# Exploring a minibinder interface on 6-phosphogluconate dehydrogenase

The target is 6-phosphogluconate dehydrogenase (decarboxylating), possibly just one domain of it. Its site combines a surface of strands and loops with a neighbouring group of helices.

Target sequence: MLSLPSHLCTVVNQDGAAVLDVSRNQISTLNSTGGFVWERLQQGQTVEEIIRGLANESNTDLAIVERGVQAFLEQLKSERLLSI

Starting binder, 93 residues: NKFRVNFNFDDPDEELSDNEVISQINIIIDLIEKLIELYYQAKEKKEDSEEIKKIKERIKFLFEDLKEIVKNASPFIQRRYRDRIERFEKFFN

The structures and binding effects described here all come from computation, not measurement. Each variant carries one mutation in the binder and is compared with the parent sequence, the best design so far.

## The first helix and the N-terminal segment

Q: What happens when Gln24, in the binder's first helix, becomes Pro?

A: The variant is a far poorer predicted binder. Gln24 rests against the target's Thr29 and hydrogen-bonds to it, whereas Pro24 yields no reliable model of the complex. Proline cannot reproduce that bond and probably disturbs the helix too.

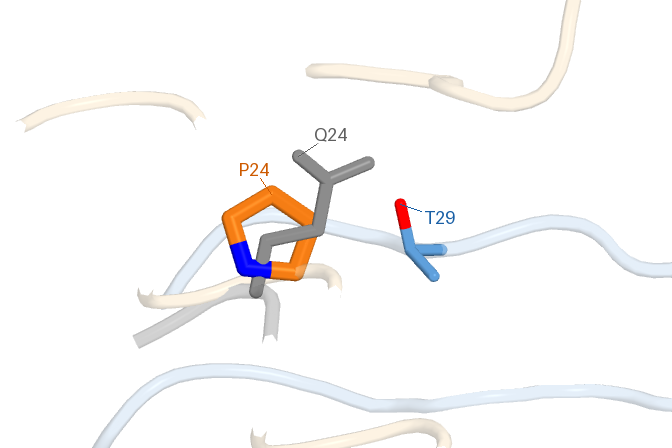
Gln24 to Pro beside the target's Thr29, with the old side chain gray, the new one orange and target residues blue. Only one of the repeated predictions is pictured each time, with dashes for its possible hydrogen bonds; only those that persist from model to model count as bonds in the text.

Q: How does Phe7 to Leu, in the binder's strand, fare?

A: Predicted binding is about the same. Phe7 lies in a largely hydrophobic patch that includes the target's Val37, Leu54, Val69 and Phe72. In the variant the pose shifts, and Leu7 meets the target's Leu30 and Glu79 while pairing its backbone with Thr29. The new arrangement may compensate for the lost packing.

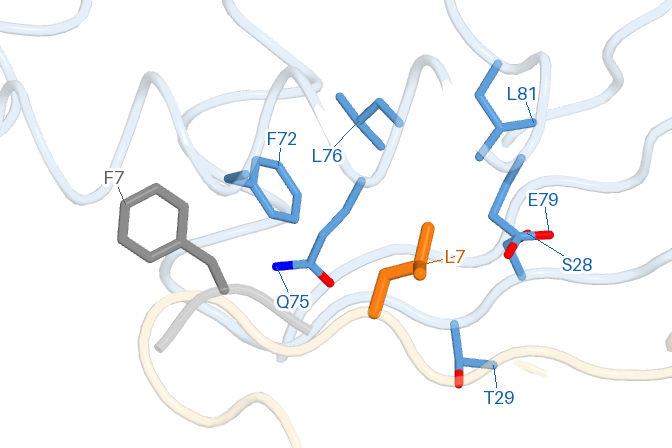
Phe7 to Leu, with the target's Thr29, Phe72, Gln75 and Glu79.

Q: And Phe9 to Leu, in the loop after that strand?

A: This mutation is predicted to weaken binding. Phe9 touches the target's Leu54, Thr60, Ile64 and Val65, but Leu9 keeps only Val65. The smaller side chain apparently covers this surface less well.

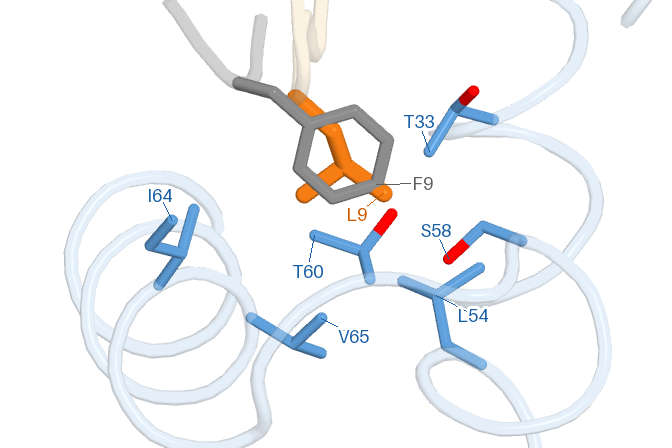
Phe9 to Leu, with the target's Leu54, Thr60, Ile64 and Val65.

Q: What does Lys2 to Met do in the N-terminal loop?

A: The modelled interface neither improves nor deteriorates appreciably. Lys2 has no lasting partner. Met2 leans on the target's Ile27, but the binder's Phe3 stops packing there, so one contact may simply replace another. The starting design remains the parent sequence.

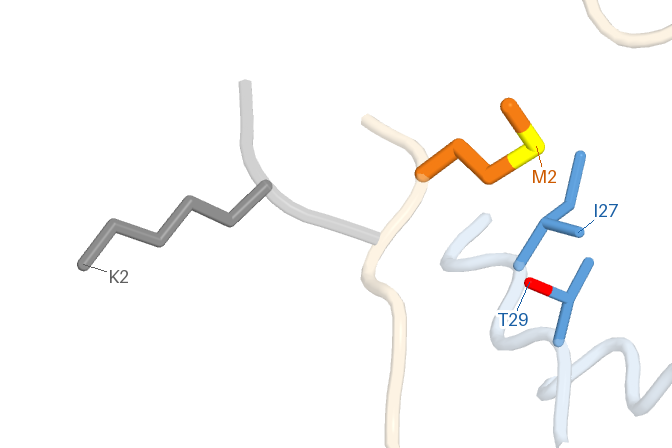
Lys2 to Met, with the target's Ile27 and Thr29.

## The middle of the first helix

Q: What follows from changing the binder's Ile27 to Phe?

A: The mutation is predicted to impair binding severely. Ile27 fits against the target's Val11, Asn13, Gly16, Ala17 and Ala18, while the variant cannot be placed with confidence. This close-fitting spot probably lacks room for a ring.

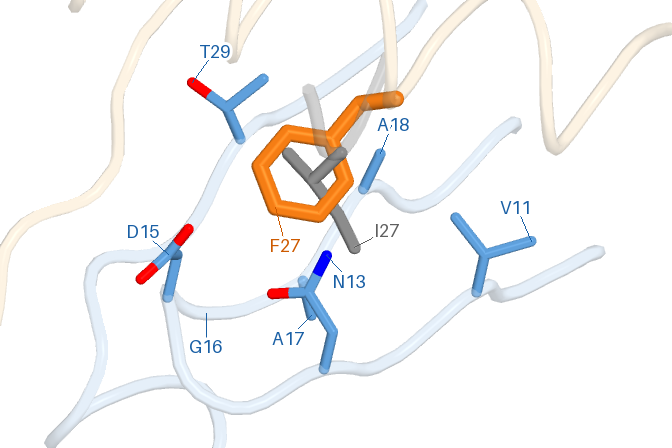
The binder's Ile27 to Phe, with the target's Val11, Asn13, Gly16, Ala17 and Ala18.

Q: One helical turn along, what about Leu31 to Gln?

A: The modelled interface deteriorates sharply. Leu31 covers the target's Cys9, Val11 and Ala18, and no dependable pose emerges with Gln31. A polar amide is likely to be costly against such nonpolar neighbours.

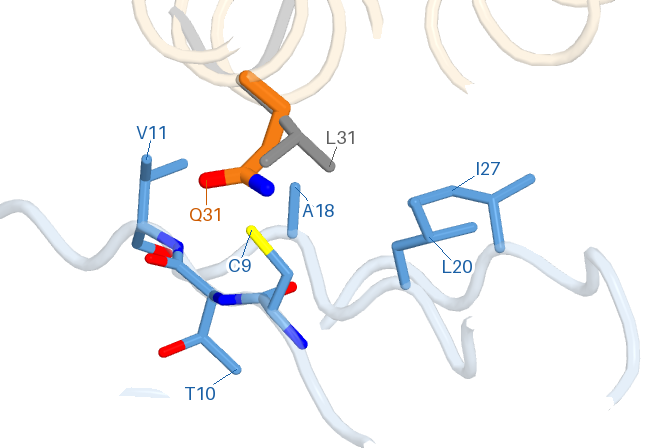
Leu31 to Gln, with the target's Cys9, Val11 and Ala18.

## The strand and the second helix

Q: Back in the strand, what is the effect of Asn6 to Ser?

A: The result is a poorer predicted binder. Asn6 packs against the target's Asn31 and hydrogen-bonds to its backbone. Ser6 only grazes the target's Asn31 and Gln75, and seems too short to preserve the bond.

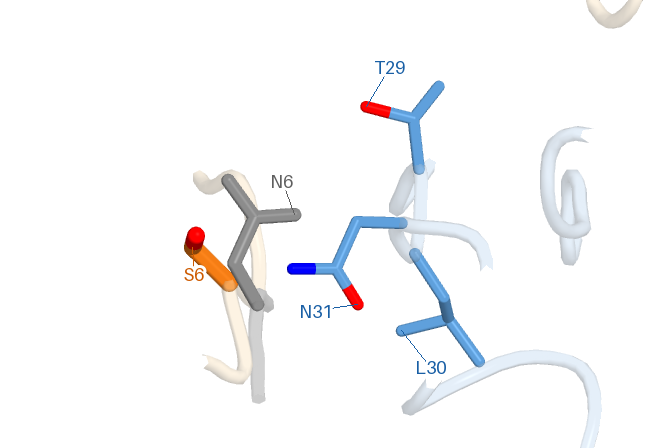
Asn6 to Ser, with the target's Thr29, Leu30 and Asn31.

Q: What if Phe7 becomes Glu?

A: Predicted binding hardly changes. Glu7 gives up the hydrophobic patch and just brushes the target's Asn31 and Thr33. The pose shifts, however, and the binder's Phe3 now reaches the target's Leu54, Ser58 and Thr60. As with leucine, rearrangement may be masking the loss.

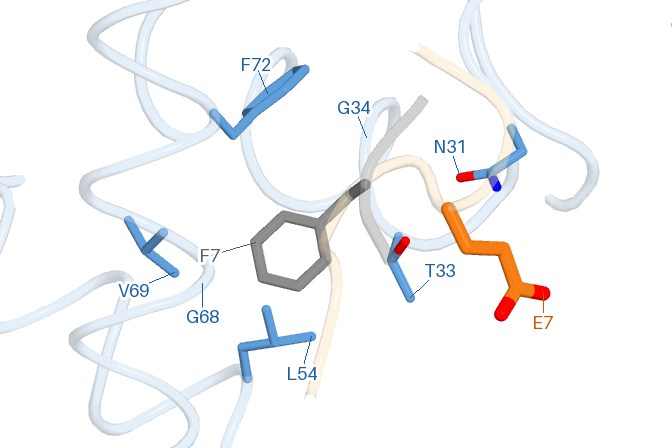
Phe7 to Glu, with the target's Asn31, Thr33, Leu54, Val69 and Phe72.

Q: How does Arg58 to Gly, in the second helix, compare?

A: The variant is about an equal predicted binder. Arg58 lies against the target's Leu20 and Val22, while Gly58 makes only faint contact with Leu20. That packing appears dispensable. The parent sequence is still the starting design.

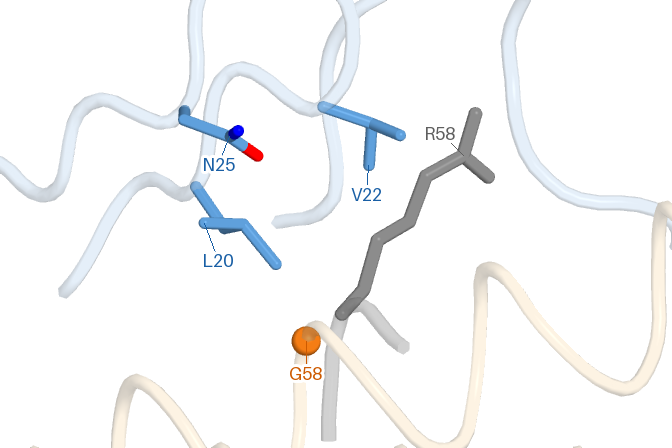
Arg58 to Gly, with the target's Leu20, Val22 and Asn25.

## The N-terminal loop and strand

Q: What comes of Lys2 to Arg?

A: This mutation is predicted to strengthen binding, and the variant becomes the parent sequence. Where Lys2 has no steady partner, Arg2 forms a salt bridge with the target's Glu79, perhaps helped by its longer reach.

The strand also sits differently. Phe7 now lies among the target's Leu30, Phe72, Leu76 and Leu81, pairing its backbone with Thr29 and Asn31. Phe9 takes over much of Phe7's former patch, including the target's Leu54, Gly68 and Val69. The gain may therefore reflect more than the salt bridge.

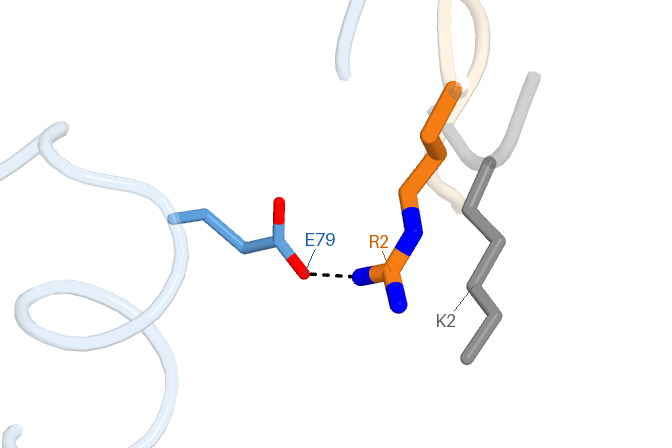
Lys2 to Arg, with the target's Glu79.

Q: With Arg2 in place, how does the neighbouring Phe3 to Tyr fare?

A: It is predicted to impair binding. Phe3 pairs its backbone with the target's Ile27. Tyr3 keeps that link, adds one to the target's Thr29, and touches Gln26 and Glu79. These added contacts leave the decline unexplained.

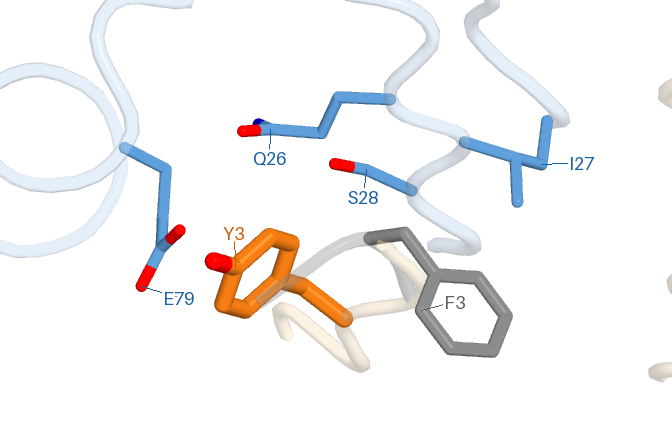
Phe3 to Tyr, with the target's Gln26, Ile27, Ser28 and Glu79.

Q: What does Phe7 to Pro do in this parent sequence?

A: The modelled interface deteriorates. Pro7 keeps a backbone bond to the target's Asn31 and touches Thr33, Gly34 and Phe72, but loses the Thr29 pairing and the packing against Leu30, Leu76 and Leu81. Unlike leucine and glutamate, tried in the earlier parent sequence, proline has no backbone NH, which plausibly hinders strand pairing.

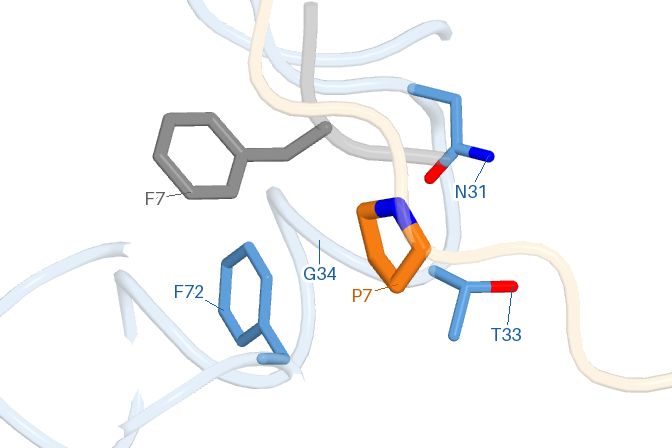
Phe7 to Pro, with the target's Asn31, Thr33, Gly34 and Phe72.

Q: What is the effect of Arg2 to Asp?

A: The variant is a poorer predicted binder. The salt bridge with the target's Glu79 disappears, Asp2 finds no stable partner, and the binder's Phe9 leaves the target's Gly68 and Val69. A negative charge cannot pair with that glutamate, which may explain the loss. Arg2 stays.

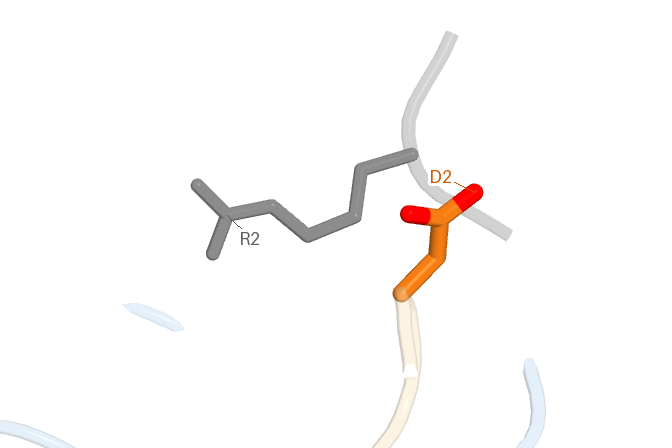
Arg2 to Asp, with no target residue near enough to be drawn.

## The helices and the loop after the strand

Q: How does the binder's Ile27 to Thr turn out?

A: Predicted binding is essentially unchanged, and isoleucine is retained. Thr27 still touches the target's Gly16 and Ala17 but lets go of Val11, Asn13 and Ala18. Alongside the phenylalanine result, this suggests that compactness matters more here than full hydrophobic coverage.

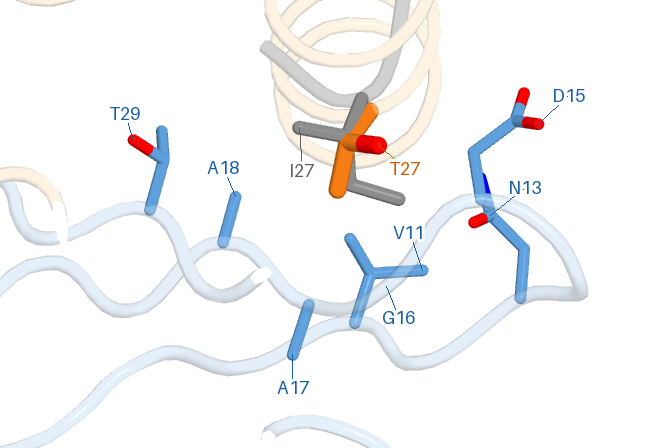
The binder's Ile27 to Thr, with the target's Val11, Asn13, Gly16, Ala17 and Ala18.

Q: What about Phe9 to Tyr, which adds a hydroxyl?

A: The mutation is predicted to weaken binding greatly. Phe9 sits against the target's Thr33, Leu54, Gly68, Val69 and Phe72, with a backbone bond to Asn31. Tyr9 loses these, instead touching the target's Ile64 and Val65 and hydrogen-bonding to Ser58. The hydroxyl probably suits the hydrophobic patch badly, and the new bond does not compensate.

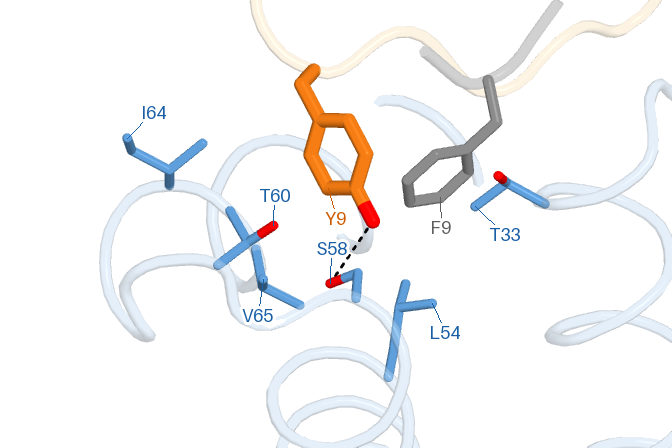
Phe9 to Tyr, with the target's Leu54, Ser58, Ile64 and Val65.

Q: What happens with Ile69 to Val, in the binder's second helix?

A: The modelled interface improves, and this variant becomes the parent sequence. Neither side chain has a steady target contact. Elsewhere, the binder's Arg4 gains a hydrogen bond to the target's Thr29, and the binder's Leu31 gains packing against the target's Cys9. The effect is presumably indirect, and the contacts do not reveal its cause.

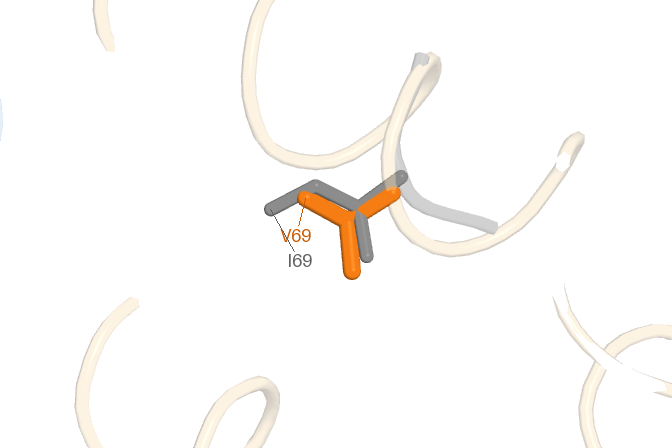
The binder's Ile69 to Val, with no target residue near enough to be drawn.

## The whole interface

The best design carries Lys2 to Arg and Ile69 to Val. It is a far better predicted binder than the starting design, and its interface is modelled with confidence.

Final sequence: NRFRVNFNFDDPDEELSDNEVISQINIIIDLIEKLIELYYQAKEKKEDSEEIKKIKERIKFLFEDLKEVVKNASPFIQRRYRDRIERFEKFFN

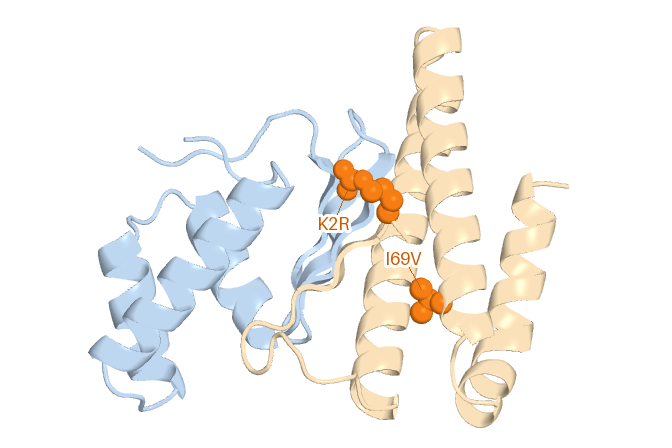
The final complex, with the target pale blue, the binder pale orange and the side chains that differ from the start as orange spheres.

For this target, the predictions favor a binder strand that pairs with the target's Ile27, Thr29 and Asn31. Phe7 settles near the target's Leu30, Phe72 and Leu76, and Phe9 against Leu54, Val69 and Phe72. Position 9 prefers phenylalanine to leucine or tyrosine. Position 7 tolerates leucine or glutamate in the starting design, with a shifted pose, and position 6 prefers asparagine to serine there.

On the binder's first helix, the models favor Gln24 at the target's Thr29, a compact residue at position 27, and hydrophobic Leu31 over the target's Cys9, Val11 and Ala18. On the second, Val69 helps without steadily touching the target, while Arg58 seems optional. Arginine is preferred at position 2, although in the final model it lies near the target's like-charged Arg24 and no longer bridges to Glu79.

Beyond that, the predictions argue against proline at binder positions 7 and 24, aspartate at 2, tyrosine at 3, a bulky ring at 27 and a polar amide at 31.